The target was a T6SS immunity protein Tdi1 C-terminal domain-containing protein from Erythrobacter. Its binding site combined an exposed strand near the C-terminus, a neighbouring helix and several loops.

Target sequence: MSLVEAVNEGWGWTGLTAKRVVAQSPMGHLVVSDADGGFFYVDPDGMAIIALGTEAEAQAHLASDEAKELWSGGALVEEAKRRFGEPPAGSVFTIKPHAMIEGRYEPENLCLMSLVELIRFTGDIAQQIKDLPDGSQIQLKVTD

Starting design, an 82-residue minibinder: VTAEKRRLPPLPGSPYFTYEIEPYRDADGELREALVLTASRRESRSAEDLRAFIDGGGLRRDERGDLVRRATLDRSAARRRR

Co-folded model of the target and the binder:
């Protein structure tokens, strides 16, 4: 499955129809474009899509200090590289458990995950929780 | 919030999970909701990946033997960097 297909499967409920992945961070943040020249930030950690606007506006976002910190990797990603090496093709660093369910950005929580699966899982979950406010108490179950 | 279990339809283009909203009462007797994610029958790997996604050593077995993580939802936590 391609990364564009994963974005459209997981996040298409938002109305996004991605045509191309333009940028990818070491932790699976994406910038994508649609057929109409719109650019979007896909945030699997924050469980959201953020419209970036035109190509010029998206390029300005990627050049911002905030984005440079995220895309250059920071101390957490450098520690992840020390522990795991460079991610295999198609994998990214993430934390377990996910930050939305009380995961913390600490080295002991680092793991590798398939980027395609991360994008699909977070998209599926984001759809299911879209009407729950932060602060809600939830349970997540895994059945065998 | 209702006291009735309900199953959500499969998400378009994502055959890996089914979703249920299941009520429970917490220790204070307040009605809460559980989101239940189950792996697609087609891919047992999806269940393993989902477990990695939600497990940080906090899964517990409920009275039916299912693994459960109880949490406070906080989507903004990802934006708070260290």
């Amino acid at each position: 499955m391609s990364l564009v297909e994963a974005v459209n499967e997981g996040w298409g409920w938002t109305g996004l129809t991605a045509k191309r992945v333009v940028a990818q961070s070491p932790m699976g943040h994406l910038v994508v474009s649609d057929a109409d020249g719109g650019f979007f930030y896909v945030d699997p950690d924050g469980m959201a899509i953020i419209a970036l606007g035109t190509e010029a506006e998206a390029q300005a976002h990627l050049a911002s200090d905030e984005a440079k910190e995220l895309w250059s990797g920071g101390a957490l990603v450098e520690e992840a590289k020390r522990r795991f090496g460079e991610p295999p093709a198609g994998s990214v660093f993430t934390i377990k458990p996910h930050a939305m369910i009380e995961g913390r950005y600490e080295p002991e929580n680092l793991c590798l995950m398939s980027l395609v699966e991360l994008i699909r899982f977070t998209g599926d979950i984001a759809q299911q929780i879209k009407d729950l406010p932060d602060g809600s108490q939830i349970q997540l179950k895994v059945t065998d | 919030v209702t006291a009735e279990k309900r199953r959500l339809p499969p998400l378009p283009g994502s055959p890996y999970f089914t979703y249920e909203i299941e009520p429970y009462r917490d220790a204070d007797g307040e009605l809460r909701e559980a989101l239940v994610l189950t792996a697609s029958r087609r891919e047992s790997r999806s269940a393993e990946d989902l477990r990695a996604f939600i497990d940080g050593g906090g899964l517990r077995r409920d009275e039916r033997g299912d693994l459960v993580r109880r949490a406070t939802l906080d989507r903004s936590a990802a934006r708070r960097r260290r």

The target strand ran from G135 to T143, and the helix presented E117, F121, D124, I125 and Q128. Each design was made from the current lead and compared with it. All structures and binding effects described here were computed, and none was measured.

## Design 1: R69→K

Binder R69, in strand 5, lay against target P97 and I101 and shared a backbone hydrogen bond with target L140. With lysine there, predicted binding was greatly reduced. No reliable pose emerged, but since the charge was conserved, arginine's reach or flat guanidinium group may have mattered.

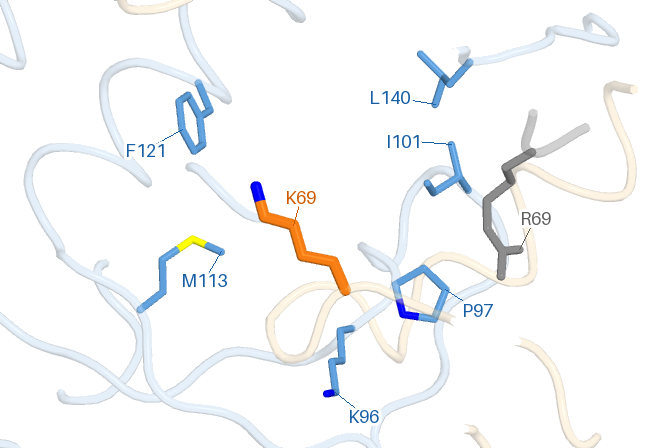
R69→K laid onto the earlier pose, with the old side chain gray, the new one orange and target residues, including P97, I101 and L140, blue. In every panel, a dashed line is a polar contact in that particular model; a bond that most other predictions lack is treated as absent in the text.

## Design 2: T72→E

Further along strand 5, binder T72 touched target G135 and hydrogen-bonded to target Q137 and, through its backbone, E102. Glutamate was predicted to be strongly deleterious. The complex could not be modelled with confidence. Perhaps a long, charged side chain was a poor substitute for compact, strand-favoring threonine near an acidic residue.

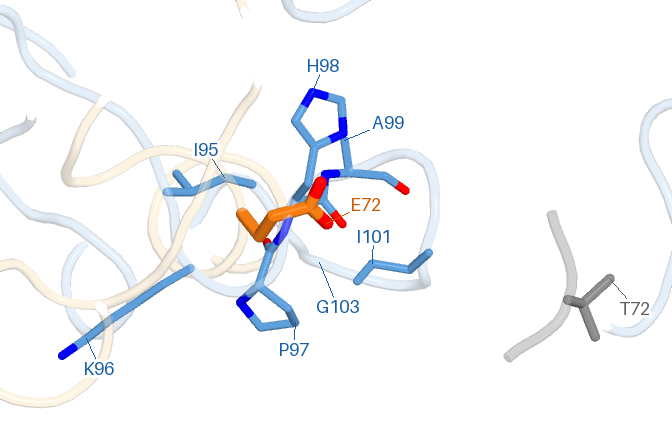
T72→E laid onto the earlier pose, with target P97, H98 and I101.

## Design 3: F53→V and A77→I

Binder F53, in helix 1, nestled against target H98, M113, T122 and I125, while binder A77, in helix 2, met target A99. The double swap came out far behind in the prediction and gave no trustworthy pose. Losing the aromatic ring or crowding the alanine's spot could each have been responsible.

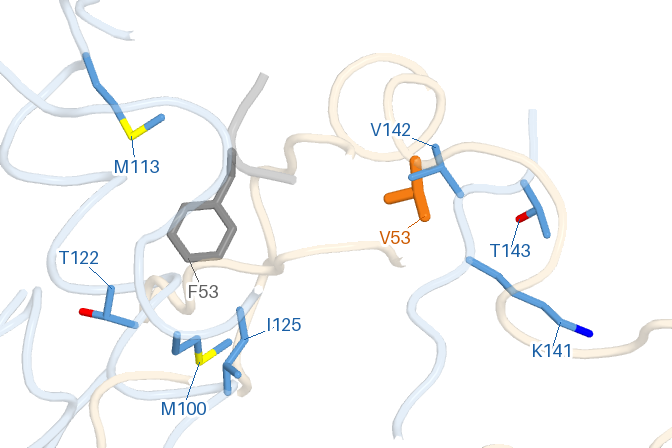
F53→V laid onto the earlier pose, with target M113, T122 and I125.

## Design 4: T38→W

In strand 3, binder T38 only grazed target T143. Tryptophan left predicted binding essentially unchanged and was not kept. Its ring rested on target K141 and T143, and binder R41 reached target V142, but the extra contact apparently added little.

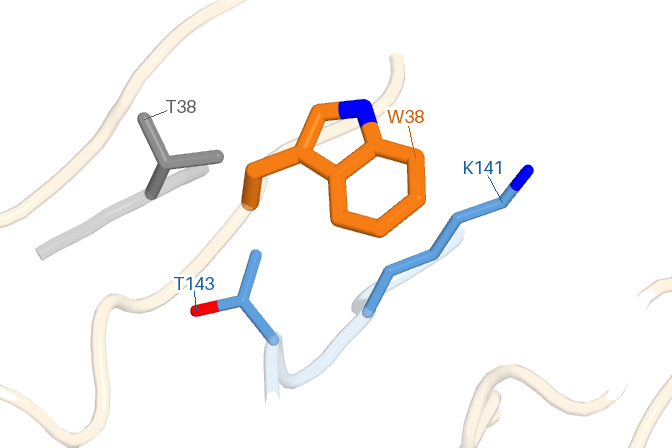
T38→W with target K141 and T143.

## Design 5: S76→R

Binder S76, in helix 2, made marginal contact with target D134. Predicted affinity fell sharply with arginine. There was no dependable pose to inspect, and the serine's slight contact did not explain the loss.

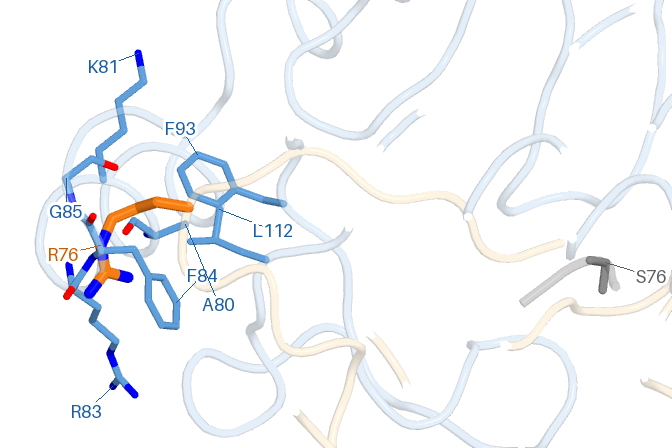
S76→R laid onto the earlier pose, with target K81, R83 and F84.

## Design 6: E22→Q

Binder E22, in strand 2, formed a salt bridge with target K141. The swap was predicted to be neutral, so the starting design remained the current lead. Glutamine gave up the bridge and merely brushed target Q139, suggesting that this ion pair contributed little.

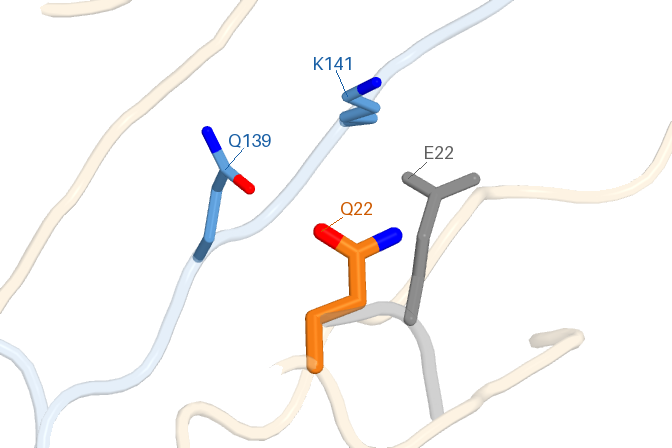
E22→Q with target Q139 and K141.

## Design 7: A34→R

Binder A34, in strand 3, scarcely reached target Q139. With arginine, predicted binding was greatly improved, and this design became the current lead.

R34 lay along target Q137 and hydrogen-bonded to it, probably helping by spanning a gap that alanine could not. A binder loop also changed its contacts: the backbone of P12 bonded to target R120, and those of binder G13 and S14 to target D124. Meanwhile, binder Y16 and Y19 lost their bonds to those two residues.

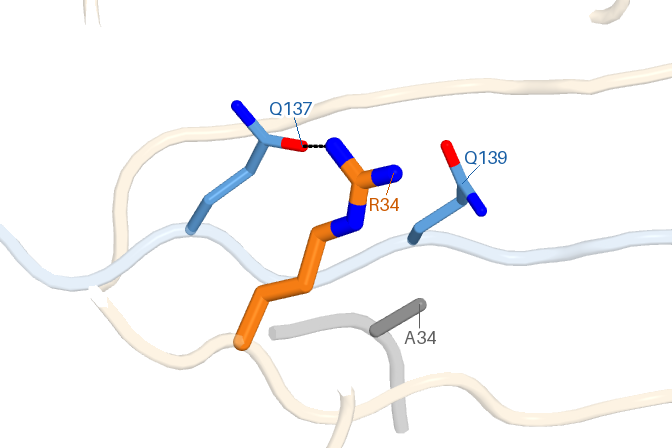
A34→R with target Q137 and Q139.

## Design 8: Y19→R and D49→L

Binder Y19, in strand 2, leaned on target Q128, whereas binder D49, in helix 1, had no lasting contact with the target. Predicted affinity rose, and both swaps were carried forward.

R19 hydrogen-bonded to target Q128, and L49 settled against target E117 and F121. Leucine plausibly suited that aromatic and acidic patch better than a carboxylate did, although this design alone could not separate the swaps.

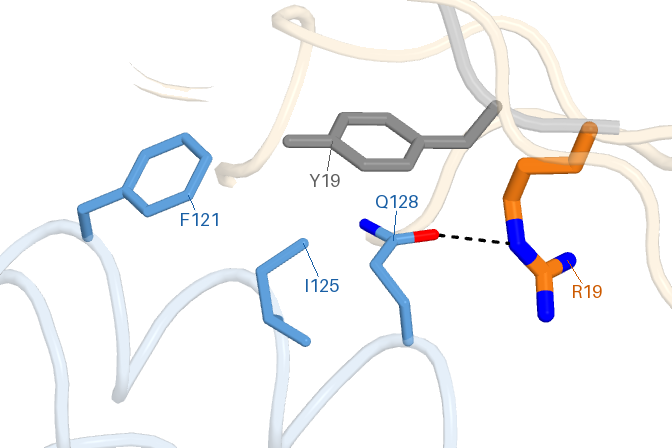
Y19→R with target F121, I125 and Q128.

## Design 9: R19→M and D55→M

Binder R19 held its hydrogen bond to target Q128, and the binder's loop residue D55 sat at the fringe of target K96 and P97. Together, the methionines were predicted to be very harmful. M19 still touched target Q128 and M55 met target K96, but binder R19's and S14's hydrogen bonds to Q128 were gone. Losing those bonds, or the negative charge near the lysine, may have been the cost.

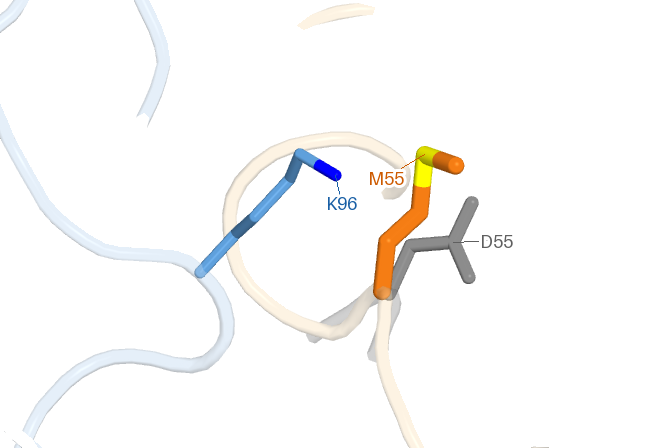
D55→M with target K96.

## Design 10: F53→I and I54→P

In helix 1, binder F53 sat among target H98, M100, I101, F121, I125 and L140, and binder I54 also touched I101 and L140. This pair came out behind in the prediction. Neither new residue kept a stable contact with the target. Isoleucine lacked the ring's reach and proline may have distorted the helix, but their shares of the loss were unknown.

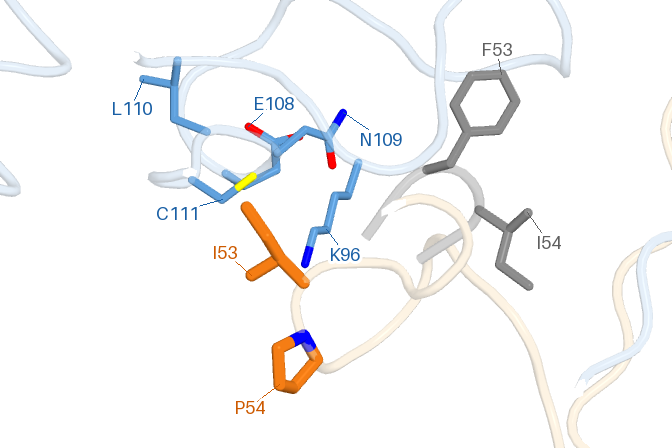
F53→I and I54→P, with the old binder laid onto the new pose, and target K96, E108 and L110.

## Design 11: R51→E

Binder R51, also in helix 1, had only a glancing contact with target V142. Reversing its charge was predicted to be beneficial, making this the current lead.

E51 itself still hardly touched the target. However, binder S46 gained a hydrogen bond to target R120 and contact with target F121, and binder L50 reached target L140, while binder D66 lost its salt bridge to target K141. The benefit therefore seemed indirect, perhaps a better seating of the helix.

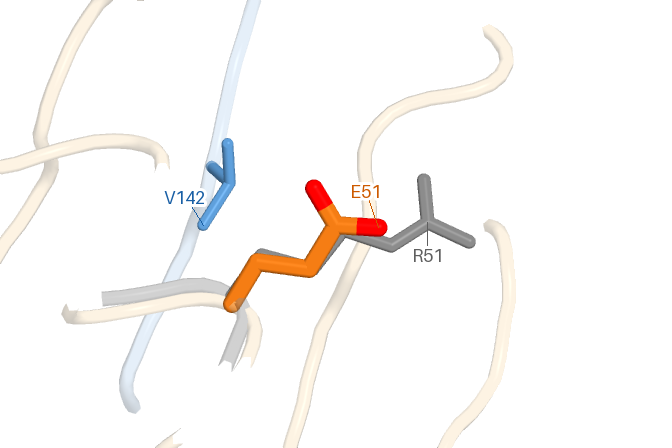
R51→E with target V142.

## Design 12: F17→Y

The binder's loop residue F17 covered target F121, D124, I125 and Q128. Adding a hydroxyl reduced predicted binding. Tyrosine hydrogen-bonded to target D124 but left F121, and binder S46 lost its hold on target R120 and F121. The new bond apparently did not repay the disturbed packing.

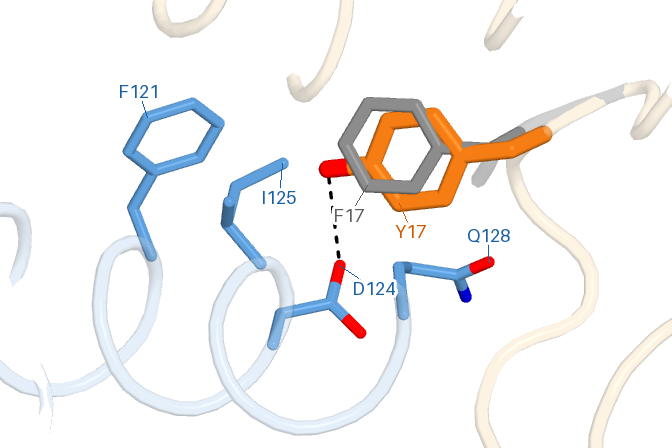
F17→Y with target F121, D124, I125 and Q128.

## Design 13: L37→F

Binder L37, in strand 3, fitted against target Q128 and L140, with its backbone paired to target Q139 and K141. Predicted affinity fell steeply with phenylalanine. The ring kept these contacts and added target I129, but binder R34 lost its bond to target Q137 and binder V36 came off target K141. The extra bulk probably strained the surrounding fit.

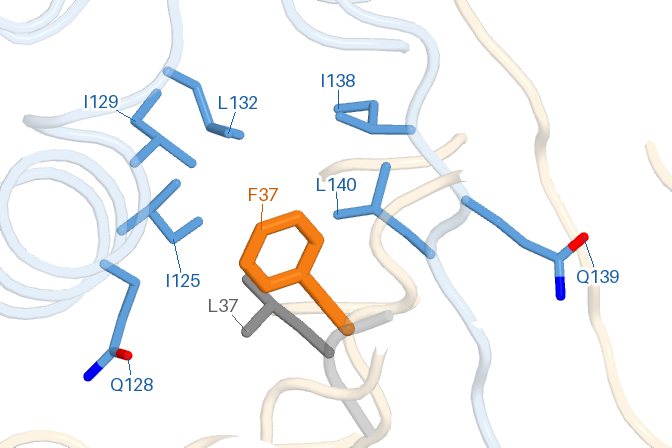
L37→F with target Q128, I129 and L140.

## Design 14: L37→D

The same binder leucine, next to target Q128 and L140, became aspartate. This was predicted to be harmful, though less so than phenylalanine. Backbone pairing survived, but contact with target L140 and binder R34's bond to target Q137 were lost. The two results suggested a hydrophobic spot with limited room, where excess size cost more than a charge.

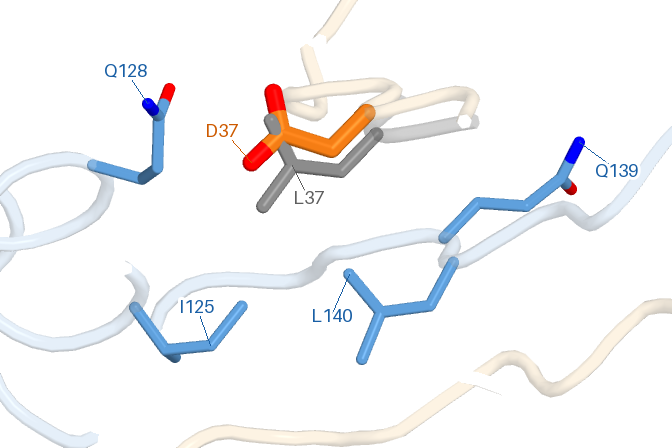
L37→D with target Q128, Q139 and L140.

## Design 15: L49→D

Binder L49, resting on target E117 and F121, was returned to its starting aspartate. Predicted binding was reduced by a wide margin. D49 touched target M113 and E117 but not F121, and binder S46 lost its contacts with target R120 and F121. This single swap supported a role for leucine in design 8, likely by covering the aromatic ring without placing a like charge beside target E117.

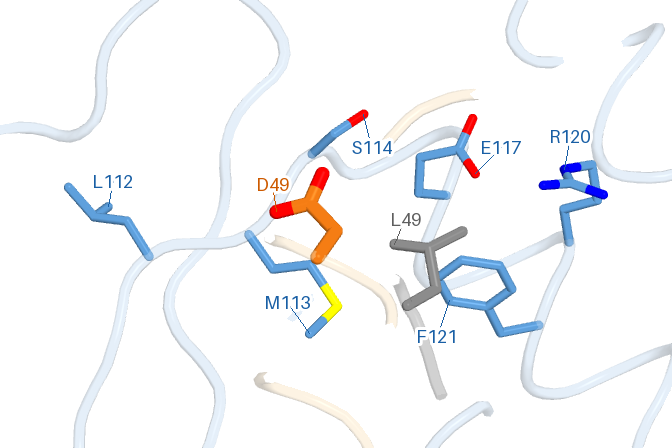
L49→D with target M113, E117 and F121.

## Design 16: A52→E and D66→S

Binder A52, in helix 1, lightly touched target K96 and M113, and binder D66, in strand 5, lay against target T143. The pair was predicted to be roughly neutral and was not retained. S66 kept its contact, while salt bridges appeared from binder E52 to target K96 and from binder R45 to target E9. Either these added little or the two swaps offset each other.

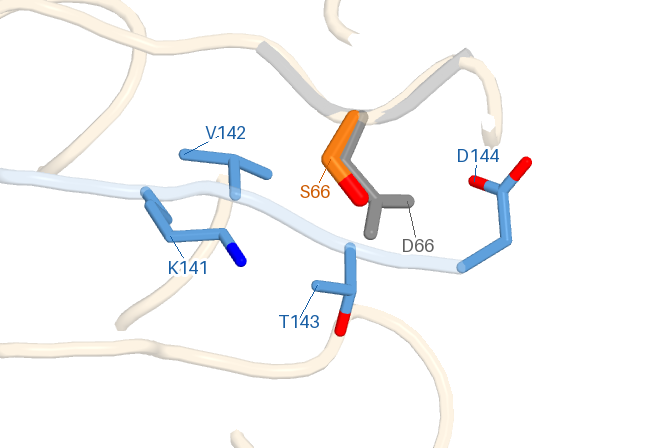
D66→S with target K141, V142, T143 and D144.

## Design 17: R45→V

The binder's loop residue R45 formed a salt bridge with target E117. With valine, predicted binding was about unchanged, and the current lead stood. V45 made no persistent contact with the target, so this bridge also appeared dispensable.

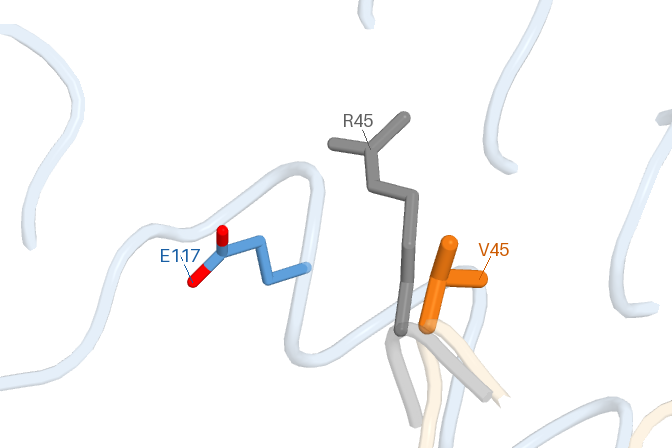
R45→V with target E117.

## The best design and what the target wanted

Design 11 ranked best, far ahead of the start in the prediction. It carried Y19→R, A34→R, D49→L and R51→E.

Final sequence: VTAEKRRLPPLPGSPYFTREIEPYRDADGELRERLVLTASRRESRSAELLEAFIDGGGLRRDERGDLVRRATLDRSAARRRR

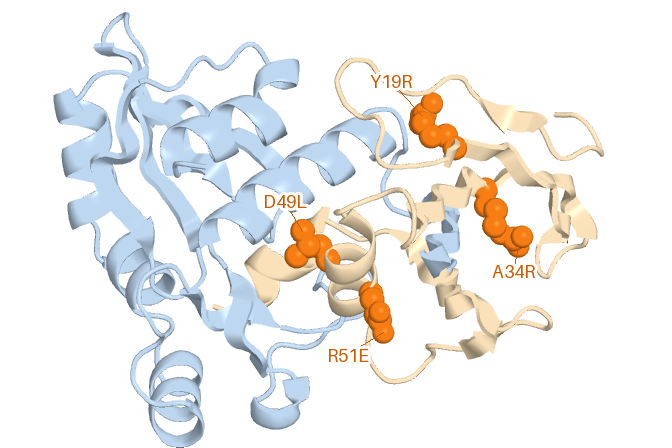
The whole final complex, with the target pale blue, the binder pale orange and side chains that differ from the start as orange spheres.

The predictions favored a binder that paired strands 3 and 5 with the target's exposed strand and covered the adjoining hydrophobic surface. Single swaps supported leucine at binder position 49 and phenylalanine at 17, both over target F121, and leucine at 37 against target L140. They also favored arginine at binder position 34, reaching target Q137, and glutamate over arginine at 51, probably for indirect reasons.

Binder R69, T72 and S76 were best left alone, though only one alternative was tried for each. Paired swaps gave less direct support for the binder's aromatic F53, aliphatic I54 and hydrogen-bonding R19, and for acidic D55 near target K96.

The predictions argued against acidic side chains at binder positions 37, 49 and 72, extra bulk at 37 or 76, and a hydroxyl on the ring at 17. Salt bridges from binder positions 22, 45 and 52 came and went with little predicted effect, so well-fitted packing appeared to matter more than additional ion pairs.